The surface covered by this antibody Fv is a patch of mixed character on a Proteobacterial sortase system OmpA family protein from unclassified Methylibium, of which the chain studied may be a single domain. VH lay mostly over helices lined with lysines, acidic residues and a little exposed aliphatic surface, while VL reached a strand and the charged loop that follows it. The structures and the outcomes were all computed, not measured. Each effect below is what a structure prediction model leads one to expect, and real binding may differ.

Target sequence: MVKGVAAGKKAVISGYHDATGDPDKNVELAKQRALAVRDALKAAGVAEDKIELKKPEQLNAGDAAEARRVEVKLE

Starting Fv, VH then VL: VH: QVKLQQSGAEFVKAGASVKLSCKTSGYTFTDLSIHWVKQSPGQGLEWIGEIFSLNSFTNYNQKFKGKATLTVDKSSSTAYMHLNSLTSEDSAVYYCTSERNGKDSWGQGTTVTVSS VL: DIELTQSPLSLPVSLGDQASISCTSSQSLLDSNGKSYLHWYLQKPGQSPKLLIYTASNRASGVPDRFSGSGSGTDFTLKISRVEAADLGIYFCSQDYFWPSTFGGGTKLEIK

Here is the predicted structure of the unmutated complex.
Amino acid sequence: MVKGVAAGKKAVISGYHDATGDPDKNVELAKQRALAVRDALKAAGVAEDKIELKKPEQLNAGDAAEARRVEVKLE
Amino acid sequence: QVKLQQSGAEFVKAGASVKLSCKTSGYTFTDLSIHWVKQSPGQGLEWIGEIFSLNSFTNYNQKFKGKATLTVDKSSSTAYMHLNSLTSEDSAVYYCTSERNGKDSWGQGTTVTVSS
Amino acid sequence: DIELTQSPLSLPVSLGDQASISCTSSQSLLDSNGKSYLHWYLQKPGQSPKLLIYTASNRASGVPDRFSGSGSGTDFTLKISRVEAADLGIYFCSQDYFWPSTFGGGTKLEIK
């Protein structure tokens, strides 16, 4: 992760949530998970202008644990 | 439908602080995320940050970290924004907003006027 | 931060005219589910902004069908088929796909 940023790439953080429950609450919880990852990247020395957060998306996949995750990609 | 009632206009000197309030009604407060937006004279709109009322989790626009502090009081269903170390650049109308199921509610705005 | 560029900045019209306002995003606002997180607001004189269109093309509750939104990804358009006096004011586009949320600079719809 830190290596990719040192090579000039951005860390793009995407939160996800499942289709069950209150959709507005699900989005807020997914935001909080994604922001915790951002804070961890900042603590590891990633500059804030190299971190990009996206609005959490609903996954239509069946496994709820798989749907409640944060992905970090180098782009 | 969420209703948002904001506190009255503020006329303050540079260097002072103000605390703006946003009282909510018409929906369960702990389910709300309250956003704050600045509208400067002759300029566009700027998102300041948000606070999730249930757990007070905050998310700030980096531009406003150190300037704005967001809090909530669950017992009064009220969100607050504290602005510190005011300068003339902080003179603006400040809105609170909340969004549910594609429905958007804005407070009426609070004008902050900072004199030197 | 995502830049939203609105055009035109001022749009003088006669009542009954068709009006068209564009908003261009510096990055795509399209998610993997096919939603574009571009929204339109109207701010009438002395009032707070009010939501007109959400996710590019969906009218908010109570918004007349003479308002329509179109576009996807980076290029978006708001159209008003017949302008009424109640439609005058400043129109803003906004995005909440990338953090932080950002707004366009506004388009003033006014009488010729």

Residues are numbered sequentially along each chain. In the starting complex, VH Asp31 in CDR-H1 formed a salt bridge with target Lys25, and VH Glu50 in CDR-H2 formed one with target Lys31. VH Phe52 lay against target Glu28, and VH Phe57 covered target Gln32 and Leu35. In CDR-H3, VH Arg100 paired with target Asp22 and Asp24. On the other side, VL Asp96 held target Lys55, VL Tyr97, Phe98 and Trp99 covered the strand at target Glu52 to Lys54 and the start of the loop, and VL Ser32 hydrogen-bonded to target Glu57. This Fv was the first template.

The first variant carried VH Asp31→Leu in CDR-H1 and VL Tyr97→Thr in CDR-L3. Together these substitutions were predicted to make binding weaker, and the template was kept. VH Asp31 had paired with target Lys25, though it also lay near the acidic target Asp22; VL Tyr97 had rested on target Lys54 and Lys55 and hydrogen-bonded to target Glu57. The variant's modelled pose was too uncertain for its new contacts to be read. Leucine cannot form a salt bridge and threonine offers a much smaller surface than tyrosine, so either loss may have contributed; the pair cannot be separated.

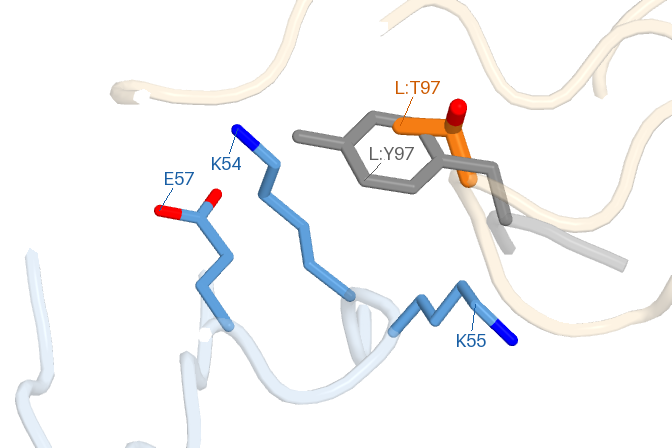
Close-up of VL Tyr97→Thr, with the old side chain in gray, the new one in orange, and target Lys54, Lys55 and Glu57 in blue. Throughout, dashed lines are the polar contacts of just the one model drawn; some don't hold up in repeat predictions, and the text doesn't count them.

The next variant combined VH Asn55→Thr in CDR-H2 with VL Gln27→Lys in CDR-L1. I'd call the pair neutral for binding the target, as far as the prediction goes, and the template did not change. VH Asn55 had hydrogen-bonded to target Gln32, whereas Thr55 only grazed it. VL Gln27 had made slight contact with target Glu52, and Lys27 formed a salt bridge there, as opposite charges would allow. Elsewhere, VH Ser33 lost its hydrogen bond to target Glu28, while VH Phe52 gained contact with target Lys31. The gains and losses may have offset one another.

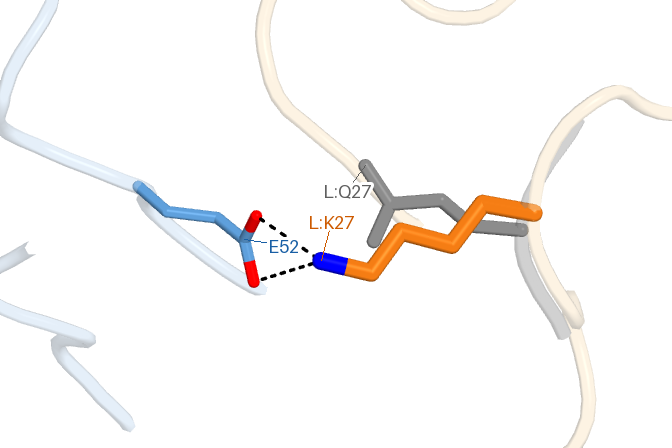
Close-up of VL Gln27→Lys beside target Glu52.

VL Trp99→Met was then tried alone, in the part of CDR-L3 that runs beside the target strand. After this substitution, the binder was predicted to bind tighter, and Met99 entered the template. Both residues made a backbone-to-backbone hydrogen bond with target Leu53 and covered its side chain, so the direct contacts hardly changed. Around them, VH Lys65 gained a salt bridge with target Glu48, and VL Tyr97 gave up its contact with target Lys55. Methionine is slimmer and more flexible than tryptophan while remaining nonpolar, which may have let the neighboring residues settle differently.

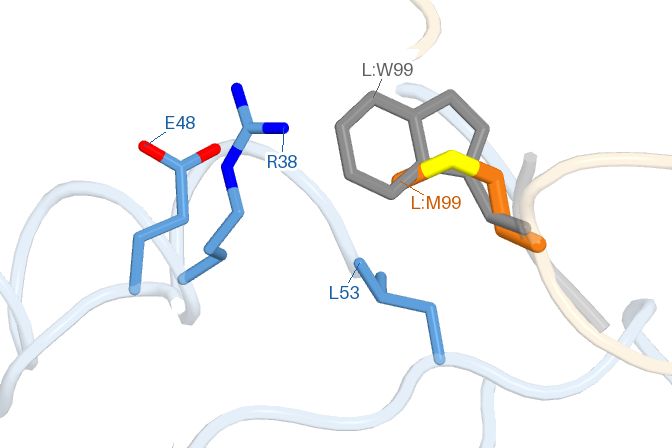
Close-up of VL Trp99→Met, with target Arg38, Glu48 and Leu53.

On that template, VH Phe57→Leu in CDR-H2 and VH Asn101→Arg in CDR-H3 were joined with VL Tyr37→Asp in CDR-L1 and VL Phe98→Leu in CDR-L3. For this combination, binding to the target was predicted to be higher, and all of its substitutions were carried forward. VH Leu57 still covered target Gln32 and Leu35, and VL Leu98 still covered target Glu52 and Lys54. VH Arg101 kept its backbone hydrogen bond to target Asp24 and added contact with target Pro23. VL Tyr37 had lain against target Lys55; Asp37 formed a salt bridge with it instead. VH Phe52 spread onto target Lys31, Gln32 and Leu35, although VH Arg100 lost its pairing with target Asp22. The new charge pair at target Lys55 is one plausible contributor, but the group does not show which substitution mattered.

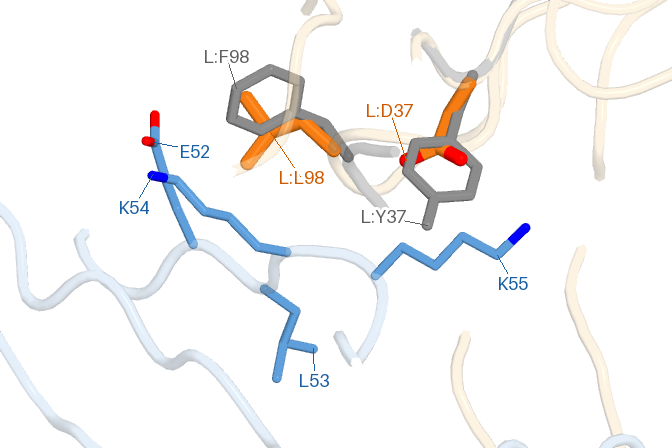
Close-up of VL Phe98→Leu and VL Tyr37→Asp, with target Glu52, Leu53, Lys54 and Lys55.

Two neighbors in CDR-L3 came next: VL Tyr97→Arg and VL Pro100→Lys. The two substitutions were predicted to make binding stronger, and both joined the template. VL Tyr97 had covered target Lys54 and shared a backbone-to-backbone hydrogen bond with target Lys55. Arg97 kept that hydrogen bond and formed a salt bridge with target Glu57, at the price of sitting near the positive charge of target Lys54. VL residue 100 had no lasting contact with the target before or after. VL Met99 now also covered target Lys31 and Leu35, though its backbone bond to target Leu53 was lost. The likeliest help is the pairing of arginine with the acidic target Glu57, although VL Lys100 cannot be ruled out.

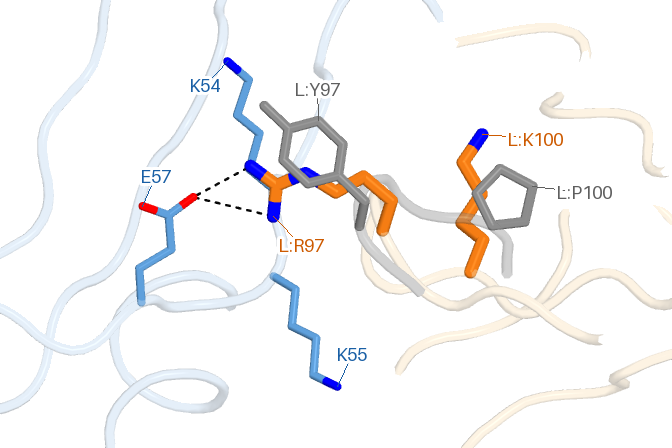
Close-up of VL Tyr97→Arg and VL Pro100→Lys, with target Lys54, Lys55 and Glu57.

A variant with VH Ile34→Val in CDR-H1 and VH Glu99→Thr in CDR-H3 followed. I'd call it neutral for binding the target, by prediction, and the template stayed in place. Neither position had a lasting contact with the target in either version. Isoleucine to valine is a small trim of a nonpolar side chain, and the charge lost at position 99 had no partner on the target, which fits the lack of effect.

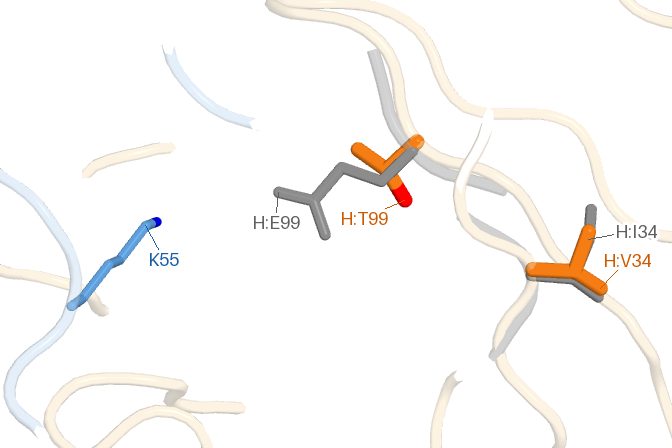
Close-up of VH Glu99→Thr and VH Ile34→Val, with target Lys55.

The following variant brought together VH Arg101→Asn, VL Asp31→Asn, VL Arg97→Tyr and VL Met99→Trp, in CDR-H3, CDR-L1 and CDR-L3. After these substitutions, the binder was predicted to bind far more loosely, and none was kept. VH Asn101 lost the backbone hydrogen bond to target Asp24. VL Asn31 moved away from target Glu57 and only brushed target Lys55. VL Tyr97 had neither the salt bridge with target Glu57 nor the backbone bond with target Lys55. VL Trp99 still covered target Lys31, Lys55 and Pro56, but no longer Leu35, Leu53 or Lys54. VH Asp31 and VH Ser33 also lost contacts. Losing the arginine's charge pair probably hurt, but so many contacts shifted together that the blame cannot be divided.

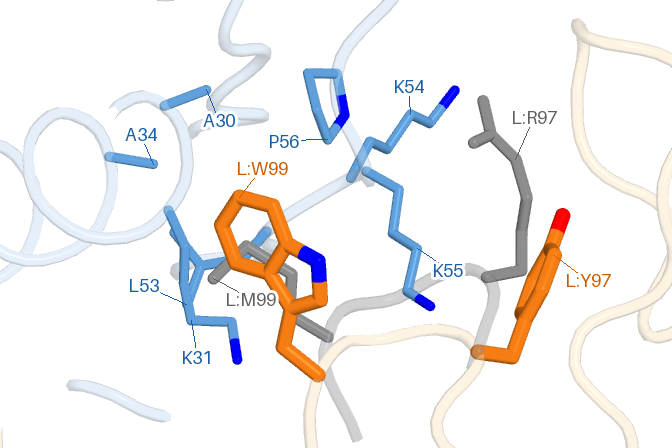
Close-up of VL Met99→Trp and VL Arg97→Tyr, with target Ala30, Lys31, Ala34, Leu53, Lys54, Lys55 and Pro56.

VH Leu32→Asn was tested alone in CDR-H1. For this substitution, binding to the target was predicted to be steady, and the template was unchanged. Leu32 had no lasting contact with the target; Asn32 came just within reach of target Glu28, and VH Ser33 added a backbone hydrogen bond to that same glutamate. The polar side chain seems to have gained too little there to matter.

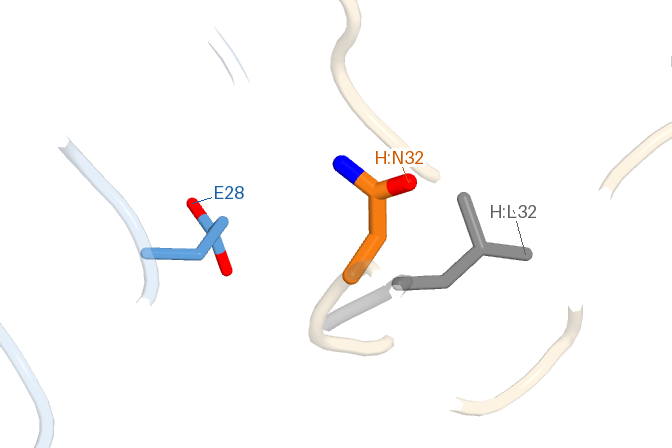
Close-up of VH Leu32→Asn beside target Glu28.

Another combined variant held VH Tyr27→Val in CDR-H1, VH Leu54→Ile in CDR-H2, VL Ser32→Thr in CDR-L1 and VL Arg97→Leu in CDR-L3. Together they were predicted to make binding weaker, and the template was retained. VH Tyr27 had touched target Asp22 only lightly, and Val27 lost even that; VH residue 54 stayed at the fringe of target Gln32. VL Thr32 kept the hydrogen bonds to target Glu57 and added side-chain contact. VL Leu97 kept the backbone bond with target Lys55 but not the salt bridge with target Glu57. VH Arg100 regained its pairing with target Asp22. An uncharged leucine in place of the arginine is the most likely cause, though not an isolated one.

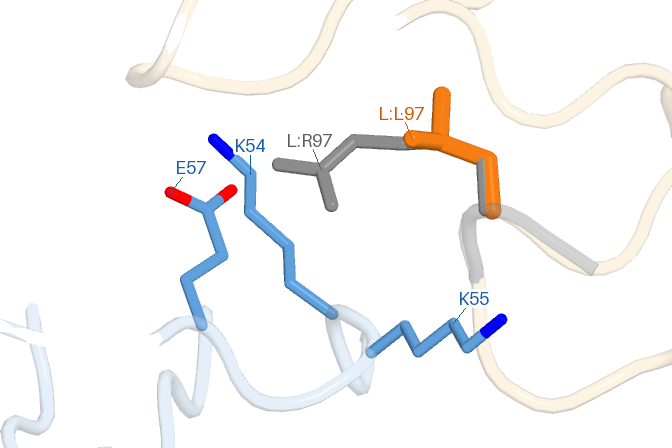
Close-up of VL Arg97→Leu, with target Lys54, Lys55 and Glu57.

VH Leu54→Asp placed an acid in CDR-H2. I'd call it neutral for binding the target, on the predicted evidence, and it was not carried forward. Both side chains met target Gln32 only in passing. Glutamine has no charge for the aspartate to pair with, which may be why nothing was gained.

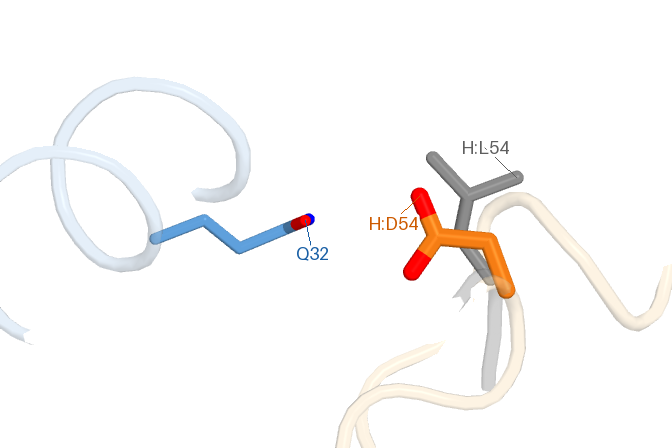
Close-up of VH Leu54→Asp beside target Gln32.

VH Ile34→Val was then examined alone. After this substitution, the binder was predicted to bind as before, and the template stood. Neither side chain had a lasting contact with the target, and the two are close in size and both nonpolar, so a steady result is unsurprising.

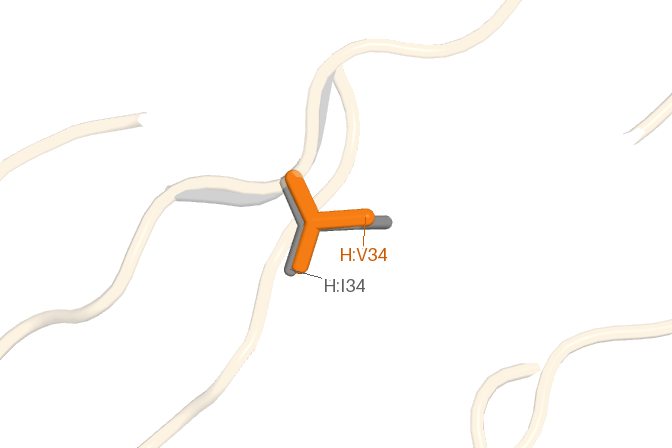
Close-up of VH Ile34→Val, a position with no target residue close enough to be drawn.

The next variant joined VH Leu54→Asp and VH Leu57→Ile in CDR-H2 with VL Asp37→Tyr in CDR-L1 and VL Ser101→Pro in CDR-L3. For this set, binding to the target was predicted to be steady, and the template remained. VH Asp54 again only skimmed target Gln32, and VH Ile57 covered target Gln32 and Leu35 just as leucine had. VL Tyr37 exchanged the salt bridge with target Lys55 for side-chain contact with the same residue. VL residue 101 stayed clear of the target. VL Met99 regained its backbone bond with target Leu53 but left target Lys55. Target Lys55 seems able to accept either an acid or an aromatic ring from VL position 37.

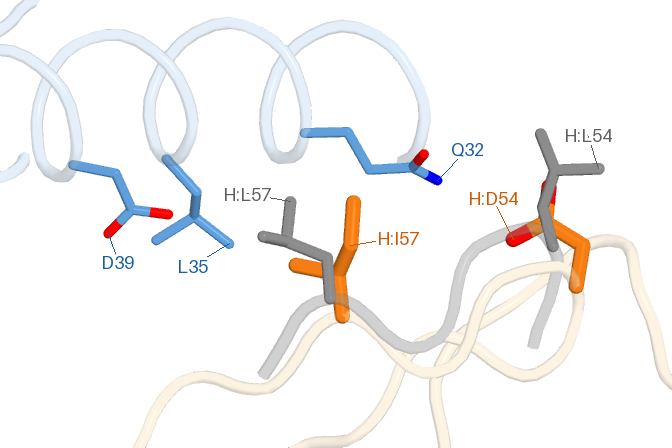
Close-up of VH Leu57→Ile and VH Leu54→Asp, with target Gln32, Leu35 and Asp39.

VL Leu30→Gln, in CDR-L1, was a single substitution. It was predicted to make binding no different, and leucine stayed in the template. Neither side chain had a lasting contact with the target, so the change from nonpolar to polar had little there to act on.

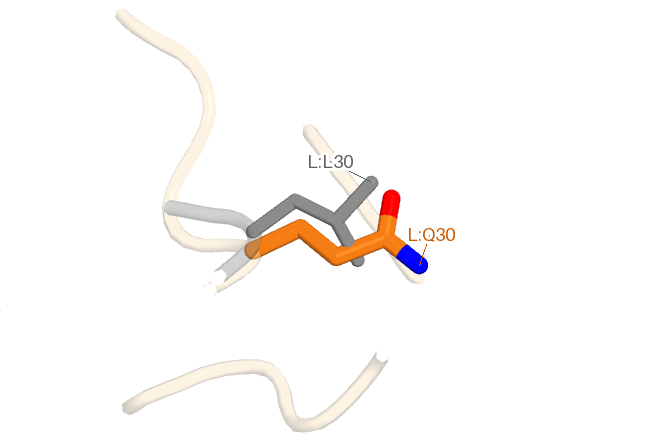
Close-up of VL Leu30→Gln, a position with no target residue close enough to be drawn.

VH Leu32→Asn returned, now with VH Gly102→Leu in CDR-H3. I'd call the pair neutral for binding the target, again as a prediction, and the template was kept. Asn32 once more met target Glu28 only lightly, and Leu102 just reached target Lys55. VH Ser33 gained a backbone hydrogen bond to target Glu28, and VH Glu99 came up against that residue. Yet VH Arg100 lost its salt bridge with target Asp24, and VH Arg101 its backbone bond to the same aspartate. The contacts do not clearly explain why such losses cost nothing.

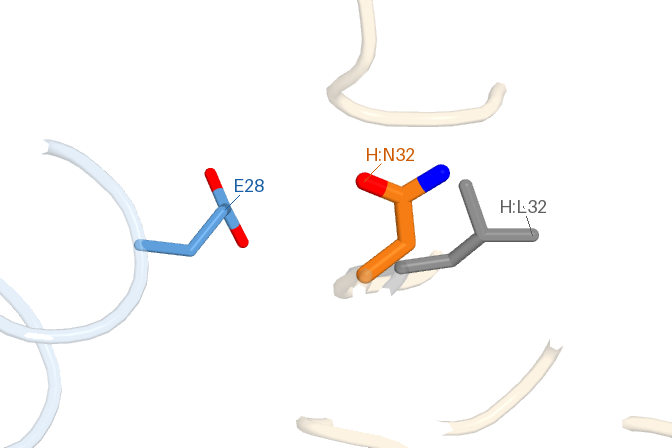
Close-up of VH Leu32→Asn beside target Glu28.

A broader variant held VH Tyr27→Trp, VH Leu57→Met, VL Asp96→Gly and VL Leu98→Thr, in CDR-H1, CDR-H2 and CDR-L3. After these substitutions, the binder was predicted to bind as before, and the template did not change. VH Trp27 touched target Asp22 as lightly as tyrosine had, and VH Met57 covered target Gln32 and Leu35 as leucine had. VL Gly96, with no side chain to carry a charge, lost the salt bridge with target Lys55, and VL Asp37 lost its own pairing there. VL Thr98 made only slight contact with the strand. VL Met99 regained its backbone bond to target Leu53, but whether that made up for the losses is unclear.

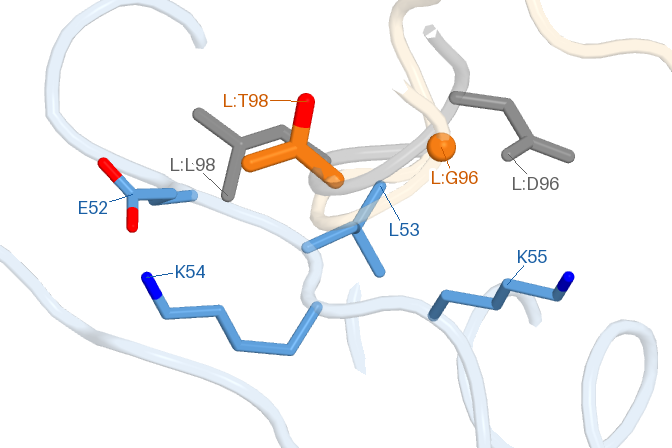
Close-up of VL Leu98→Thr and VL Asp96→Gly, with target Glu52, Leu53, Lys54 and Lys55.

VH Ile34→Val and VH Gly102→Leu were also paired. For this pair, binding to the target was predicted to be steady, and neither was adopted. Neither position had a lasting contact with the target in either version. Nearby, VH Leu32 moved against target Glu28, VH Ser33 gained a backbone hydrogen bond to it, and VL Met99 traded contact with target Lys55 for a backbone bond to target Leu53. These small exchanges may simply have balanced.

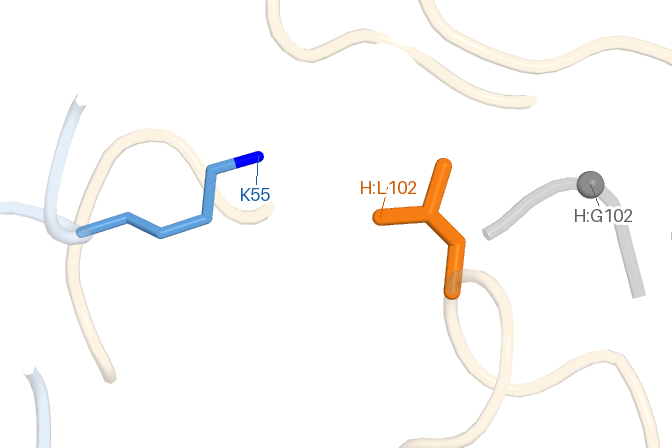
Close-up of VH Gly102→Leu near target Lys55, with the old binder laid onto the new pose.

The best design overall was therefore the template formed when VL Arg97 and Lys100 were added. It was predicted to bind far better than the starting Fv, with moderate confidence in its modelled interface.

Final Fv, VH then VL: VH: QVKLQQSGAEFVKAGASVKLSCKTSGYTFTDLSIHWVKQSPGQGLEWIGEIFSLNSLTNYNQKFKGKATLTVDKSSSTAYMHLNSLTSEDSAVYYCTSERRGKDSWGQGTTVTVSS VL: DIELTQSPLSLPVSLGDQASISCTSSQSLLDSNGKSDLHWYLQKPGQSPKLLIYTASNRASGVPDRFSGSGSGTDFTLKISRVEAADLGIYFCSQDRLMKSTFGGGTKLEIK

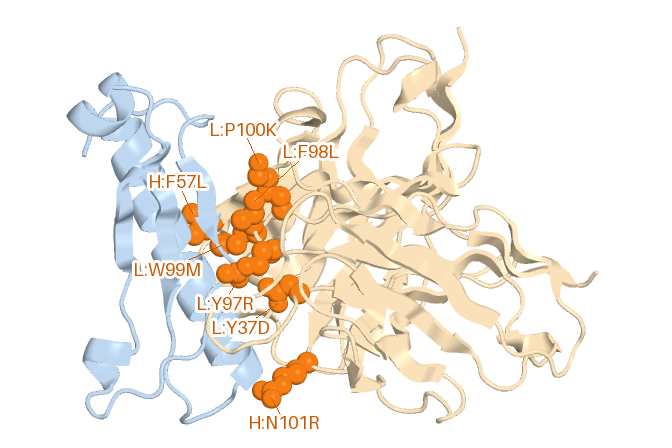
The whole final complex, with the target in pale blue, the binder in pale orange, and the side chains that differ from the start as orange spheres.

The predictions favor a binder that answers this target's charges while keeping slim nonpolar side chains over its aliphatic spots. At VL position 97 they favor arginine, facing target Glu57: variants with threonine, leucine or tyrosine there ranked lower than their templates, though always in company. At VL position 99, methionine was favored over tryptophan in a direct comparison, so a bulky ring is best avoided there. VH position 57 needs a nonpolar side chain over target Gln32 and Leu35, and leucine, isoleucine and methionine appeared interchangeable.

Acids suit the lysines. VH Asp31 and Glu50 face target Lys25 and Lys31; replacing Asp31 with leucine went with weaker predicted binding, but not alone, and Glu50 was never varied. Around target Lys55 the demand is looser, since tyrosine could replace VL Asp37, and glycine VL Asp96, within variants that held steady. VH Arg100 and Arg101 meet target Asp24, yet one variant lost those contacts without a predicted cost, so they look useful but not proven essential.

VH positions 32, 34, 54 and 102 and VL position 30 lie at the fringe or out of reach, and substitutions there promise little. The main things to avoid are removing the charge that faces target Glu57 and expecting a new contact, even a salt bridge such as that of VL Lys27 with target Glu52, to improve binding by itself.